Student: The target is a UPF0175 family protein from Chloroflexota: MLNRTPEELSRDLRLYAALMLFWLGKLSSGAAAEMAGVPRVMFLDLCDEYGIPVSQITPAELRAEVTG

The starting nanobody, numbered sequentially, is: DVQLVESGGGLVQPGGSLRLSCAASESILGGHSYAWYRQGPGEQRELVAVISGRLRTYYADSVKGRFTISRDNAKNMVYLLMSNLRPEDTAVYYCNRLIGGPWGQGTQVTVSS

The predicted pose of the binder on its target:
């Protein structure tokens, strides 16, 4: 029997969403890490775990850093 | 299907130390991130420590400097070394992947004089 609360499931979904939105170029790595609730360096390690490129800056990520 | 079994809990006096162990059934290998969580009486389960596949670590502020997470991929083990334990550290401790993964039974840590 799974022993999960709705809050635990919500956290997992937020992490997956952050990874997907970063992969699609919809969020900067900093914004995605904030959504995920983890430090940016930890988020980048998660990206490596899931095979998401972290050595490239997307145009959206670059624009977000300039305006922020 | 990954199963995680926690052990090493017990009764300890304030200021004491324990090492918790987490044995994975078959698929800890590779770059997965693992974490320790704890749940005190009447509380929600909270994240305590994380170790990434690249061995980067992260700790909740309440345990930083006192707890150390580590892993031994060859043995499919994740550890939590707890030092200078306090009564507020009393909880059931669980290990799991940082994202997803089924919960095990946990291991009880009780800190009281």

Tutor: All structures and binding changes here are computed predictions, not experimental observations.

Student: What happens with L98Y, in the binder's CDR3?

Tutor: It ranks better and becomes the working design. Leu98 lies against the target's Leu46 and makes a backbone hydrogen bond to Arg11. Tyrosine keeps both and also rests against the target's Met42 and Arg11. The larger ring probably covers more of this partly hydrophobic patch.

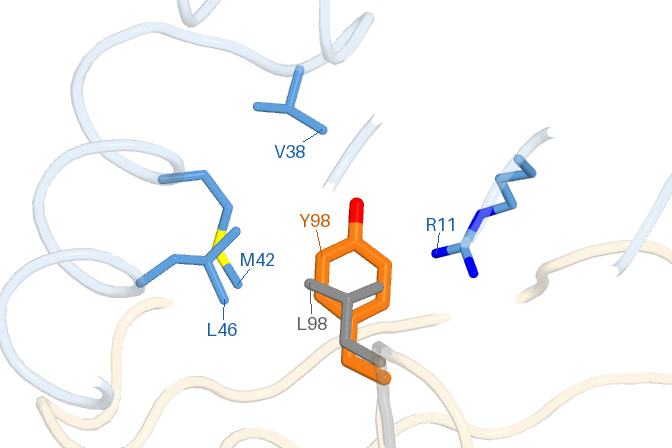
L98Y beside target Arg11, Met42 and Leu46, with the old side chain gray, the new one orange and target residues blue. Here and below, any dashes link polar atoms that lie close in one sampled model; a bond that most other predictions lack is treated as absent in the text.

Student: How about S52K/Y98Q/G100E?

Tutor: That candidate is far less likely to bind, by the model, which cannot place it reliably. Ser52 in CDR2 hydrogen-bonds to the target's Asp45, and lysine may be too long there. Glutamine gives up the aromatic ring, while Glu100 brings negative charge near the target's Asp12. Any of these could be responsible.

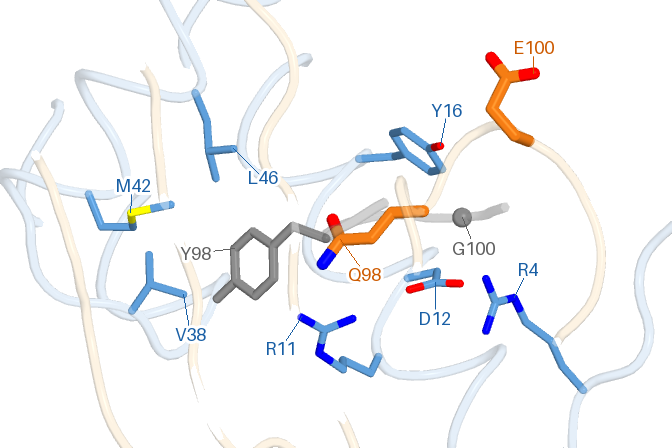
Y98Q/G100E laid onto the earlier design's pose, near target Arg11, Asp12 and Leu46.

Student: And R54T/I99R/G101R?

Tutor: It ranks far lower, with no dependable structure. Threonine cannot keep Arg54's salt bridge to the target's Asp48. Arg99 puts a charge where isoleucine meets the target's Leu15, Tyr16 and Leu46, and Arg101 may repel the target's Arg4, which Gly101's backbone hydrogen-bonds to.

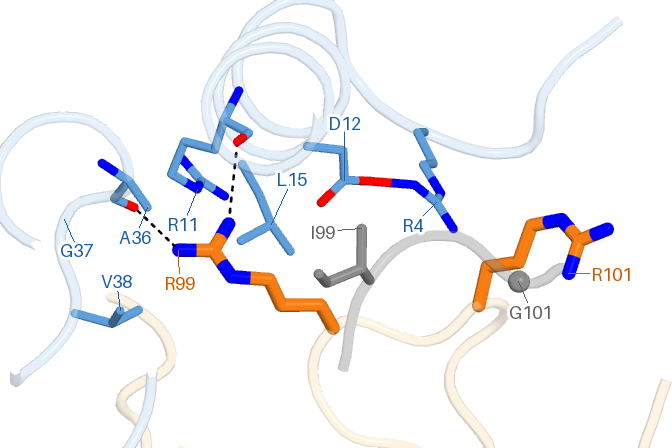
I99R/G101R near target Arg4, Asp12 and Leu15.

Student: What does N96Y/G100N/G101K do?

Tutor: This ranks far worse, and its placement is uncertain. Asn96 only grazes the target's Arg4, but both CDR3 glycines form backbone hydrogen bonds to that arginine, and Gly100 also bonds to the target's Asp12. Side chains might obstruct that close approach, though Tyr96 could contribute too.

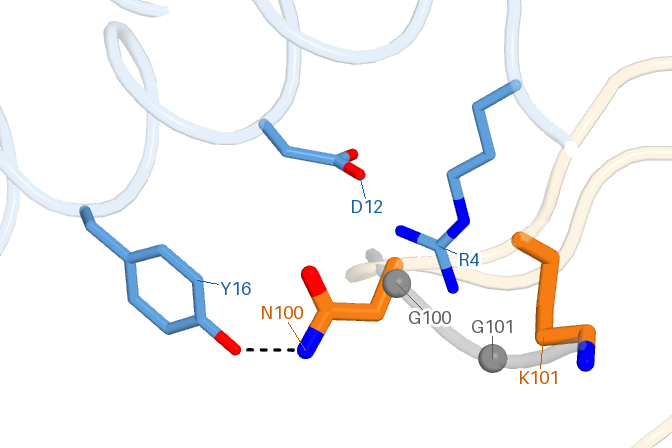
G100N/G101K near target Arg4, Asp12 and Tyr16.

Student: What about Y58V/I99W?

Tutor: The pair ranks lower, without a trustworthy pose. Tyr58 in CDR2 lies against the target's Pro39, which valine may not reach. Tryptophan may be too bulky for Ile99's place among the target's Asp12, Leu15, Tyr16 and Leu46.

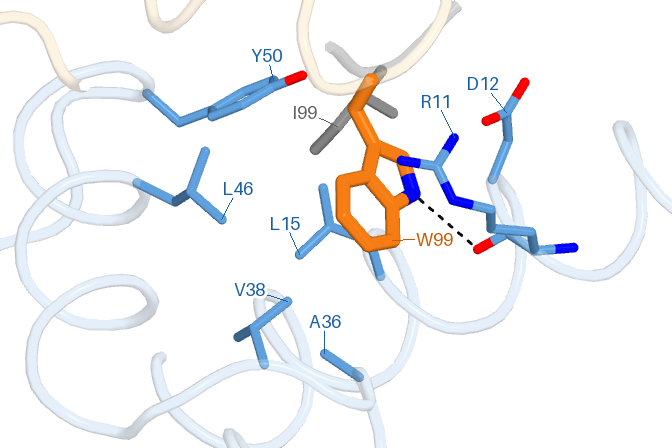
I99W near target Asp12, Leu15, Leu46 and Tyr50.

Student: And G31S alone, in CDR1?

Tutor: It ranks about the same and is not kept. Glycine and serine both just brush the target's Glu49, so this peripheral position seems to tolerate a small side chain.

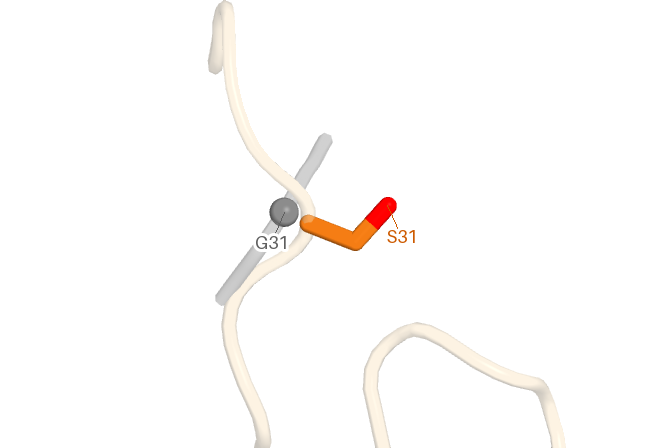
G31S, with no target residue close enough to draw.

Student: How does S33P/Y98T/G100R fare?

Tutor: By the model, it is far less likely to bind, and no clear pose emerges. Ser33 in CDR1 hydrogen-bonds to the target's Glu49 through both backbone and side chain, whereas proline has neither an amide hydrogen nor a hydroxyl. Losing the Tyr98 ring or crowding position 100 could also hurt.

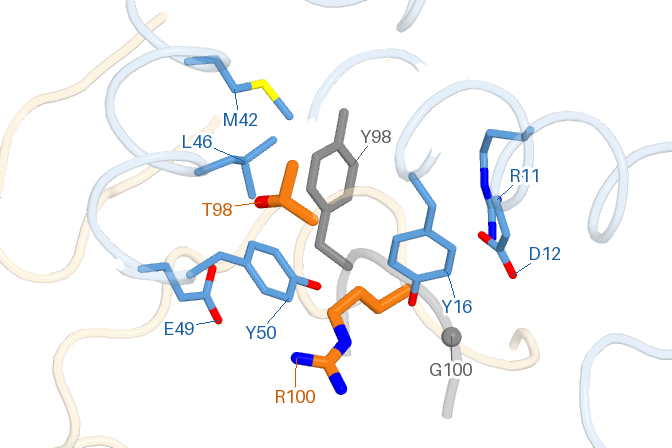
Y98T/G100R near target Arg11, Asp12, Met42 and Leu46.

Student: What comes of H32S?

Tutor: The ranking hardly moves, so the working design stays. His32 in CDR1 hydrogen-bonds to the target's Glu49, which serine only skims, and Gly100 loses its bond to the target's Asp12. Neither bond appears essential.

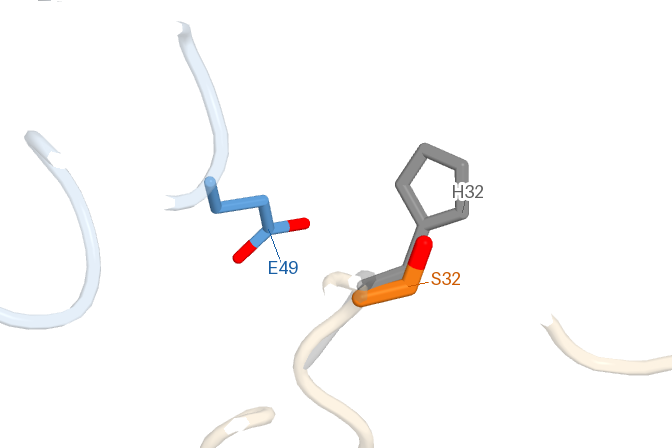
H32S beside target Glu49.

Student: And S33G, next door?

Tutor: It ranks worse, and the model is unsure where it sits. This single mutation shows that Ser33 matters to the prediction. Glycine removes the hydroxyl that bonds to the target's Glu49 and may also loosen the loop that presents the backbone to it.

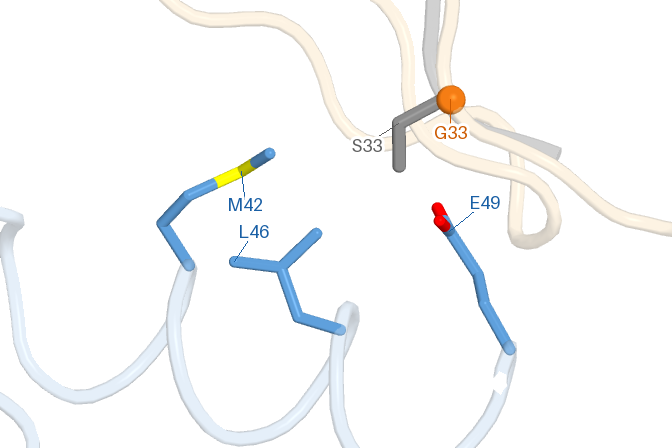
S33G near target Met42, Leu46 and Glu49.

Student: What about S33K/I99E/G100W?

Tutor: That ranks far lower, with no reliable placement. Lysine could in principle pair with the target's Glu49, but it replaces a short, close-fitting serine. Glu99 brings an acid to a largely hydrophobic site beside the target's Asp12, and Trp100 adds bulk where the backbone approaches closely. Their effects cannot be separated.

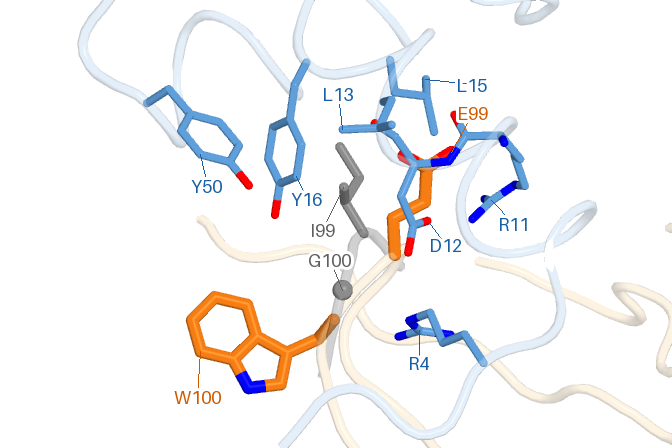
I99E/G100W laid onto the earlier design's pose, near target Asp12, Leu15 and Tyr16.

Student: How does R56I/I99V do?

Tutor: It is less likely to bind, by the model, and its pose is unresolved. Arg56 in CDR2 touches the target's Val41 and forms a salt bridge with Asp45, to which isoleucine offers no polar group. Valine shortens the hydrophobic side chain at 99. This pair alone cannot tell us which matters.

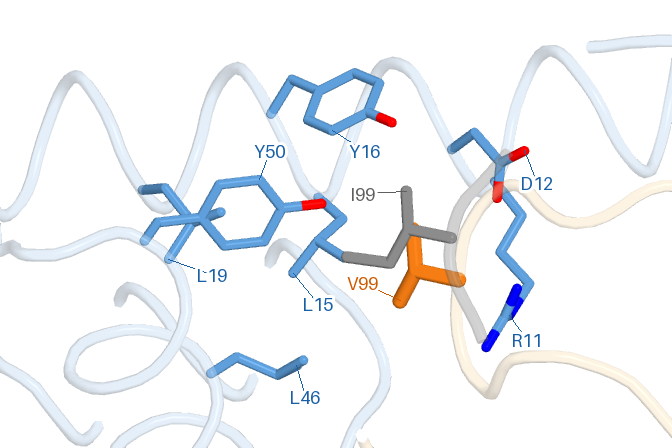
I99V near target Asp12, Leu15, Tyr16 and Leu46.

Student: And Y98L/G100H/G101M?

Tutor: It ranks worse, with no convincing arrangement on the target. Leucine undoes the earlier gain at 98, and larger residues replace both glycines that bond to the target's Arg4. Lost ring contact and crowding are both plausible causes.

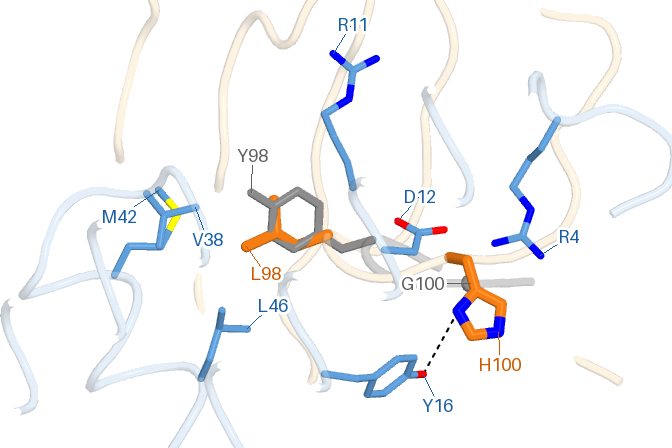
Y98L/G100H near target Arg4, Arg11, Asp12 and Leu46.

Student: What happens with G31S/R56S/I99V?

Tutor: This candidate ranks higher, and all three mutations enter the working design. Ser56 replaces the salt bridge to the target's Asp45 with a hydrogen bond and contacts Met42 instead of Val41. Val99 keeps the target's Asp12 and Tyr16 but leaves Leu15 and Leu46. Tyr98 picks up Leu15, giving up Met42 and its backbone bond to Arg11, which the binder's Leu47 now touches. Ser31 stays peripheral.

Since I99V also appears with Ile56, a small polar residue at 56 may suit Asp45 better than a hydrophobic one, though G31S differs too.

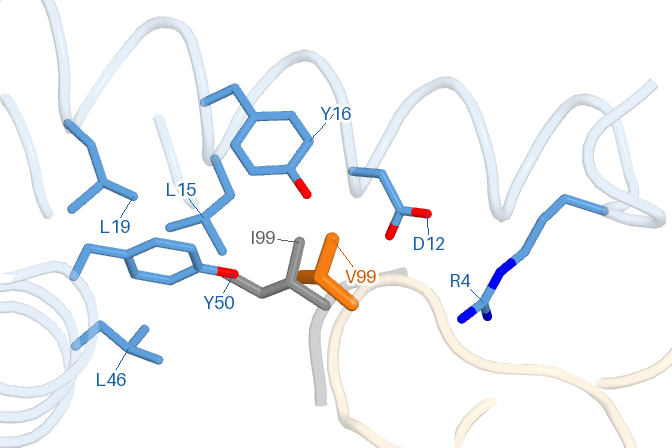
I99V near target Asp12, Leu15, Tyr16 and Leu46.

Student: What if both revert in S56R/Y98L?

Tutor: It ranks far worse and cannot be positioned with confidence. Ser56's fit against the target's Met42 and Asp45 is replaced, as is the ring spanning its Arg11, Leu15 and Leu46. Perhaps the shorter Val99 depends on a large neighbor to cover those leucines.

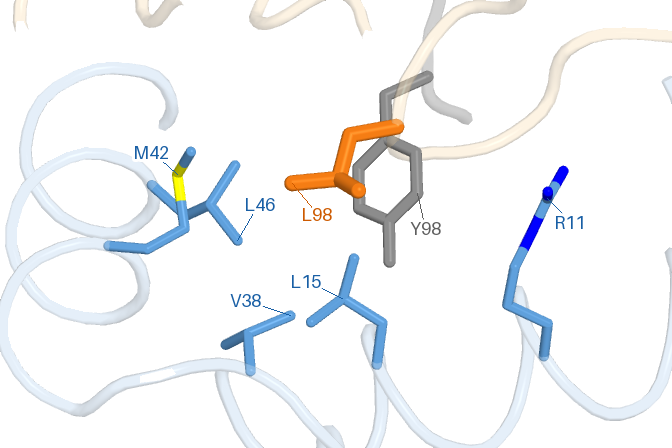
Y98L near target Arg11, Leu15, Met42 and Leu46.

Student: And R97P, in CDR3?

Tutor: It ranks about level and is not adopted. Arg97 forms a salt bridge with the target's Glu49 in the starting design, but by now only grazes Glu49 and Arg4. Proline still brushes Arg4, so there seems little to lose.

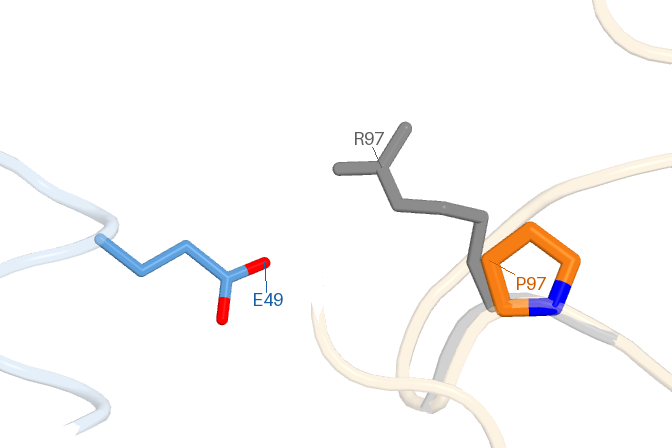
R97P near target Glu49.

Student: How about S31P/S52N?

Tutor: The model finds it far less likely to bind and gives no firm pose. Ser52 sits against the target's Asp45 and hydrogen-bonds to it, a geometry the longer asparagine may not match. Ser31 makes little contact, but proline could distort CDR1, so either might be responsible.

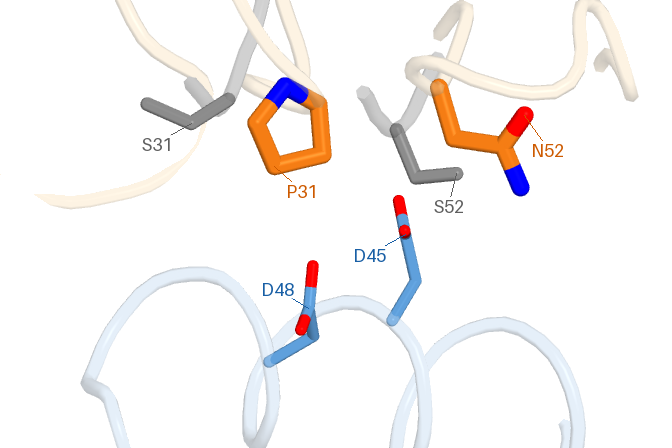
S31P/S52N, with target Asp45 and Asp48 drawn.

Student: What does S33I/G100A give?

Tutor: It ranks lower. Ile33 keeps the backbone bond to the target's Glu49 and lies against Met42, Asp45, Leu46 and Glu49, but lacks serine's side-chain bond. Ala100 loses glycine's backbone bond to the target's Arg4. The binder's His32 also stops bonding to Glu49, while Tyr37 and Tyr98 gain bonds to the target's Arg11. The added contacts apparently do not make up for the losses.

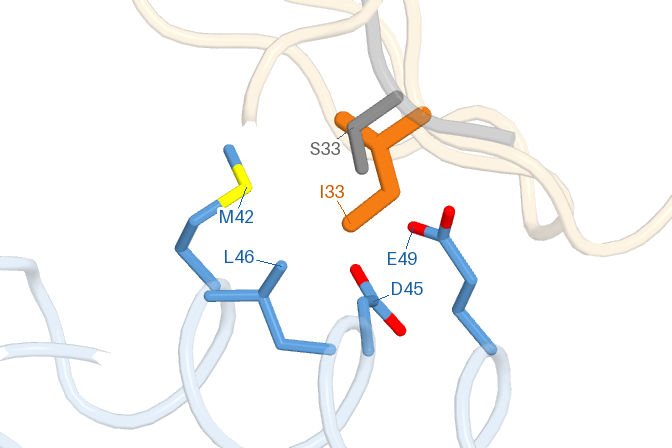
S33I near target Met42, Asp45, Leu46 and Glu49.

Student: And H32S/Y58L?

Tutor: It ranks far better and becomes the working design. Leu58 touches the target's Pro39 and Met42, as tyrosine does, while Ser32 gives up histidine's bond to Glu49. The binder's Ser31 settles against Glu49 and Tyr37 against the target's Glu8, and Gly100 loses its bond to Arg4. H32S alone is neutral in an earlier background, hinting that leucine suits this nonpolar patch, but Y58L is never tested alone. The contacts do not explain so large a gain.

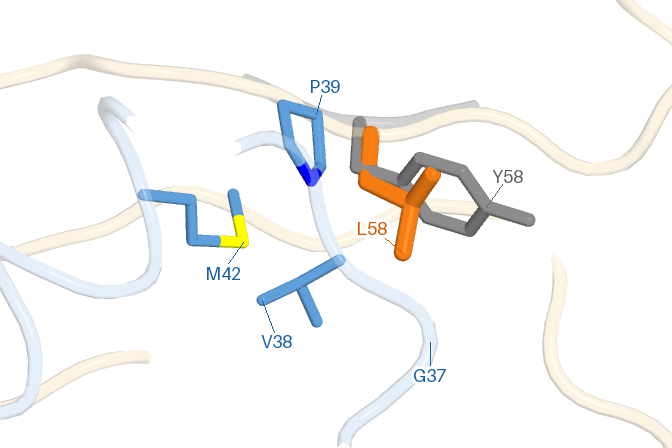
Y58L near target Val38, Pro39 and Met42.

Student: Which design is best overall?

Tutor: That one, with G31S/H32S/R56S/Y58L/L98Y/I99V. It ranks far higher than the start, and its predicted interface is moderately confident: DVQLVESGGGLVQPGGSLRLSCAASESILGSSSYAWYRQGPGEQRELVAVISGRLSTLYADSVKGRFTISRDNAKNMVYLLMSNLRPEDTAVYYCNRYVGGPWGQGTQVTVSS

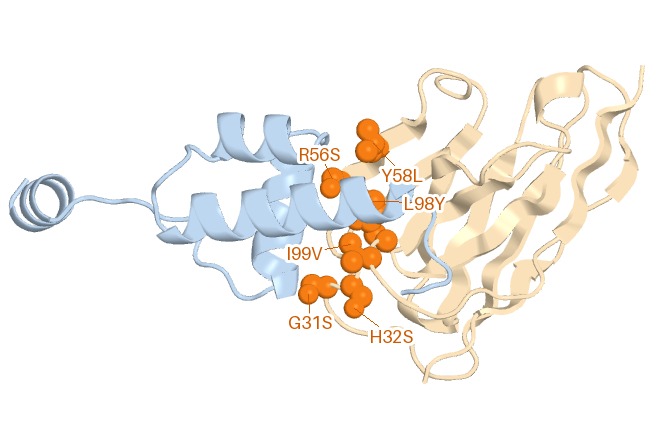
The final complex, target pale blue and binder pale orange, with side chains that differ from the start as orange spheres.

Student: So what does this target want from a binder?

Tutor: The predictions favor an aromatic ring at binder position 98, across the target's Arg11, Leu15 and Leu46, with a modest hydrophobic residue at 99 against Asp12 and Tyr16. The binder's Val50 and Leu58 give nonpolar cover to the target's Met42 and Pro39.

For the target's acids, they favor short hydrogen-bonding side chains: Ser33 for Glu49, and Ser52 and Ser56 for Asp45. The framework contributes too, with Arg45 forming a salt bridge to the target's Glu8 and Trp103 lying against Asn3 and Glu8, though neither is varied.

Candidates that replace Ser33 or Ser52, remove the ring at 98, put charge or great bulk at 99, or add side chains at 100 and 101 all rank lower. Most carry several mutations, so the predictions favor avoiding these changes without showing each to be harmful on its own.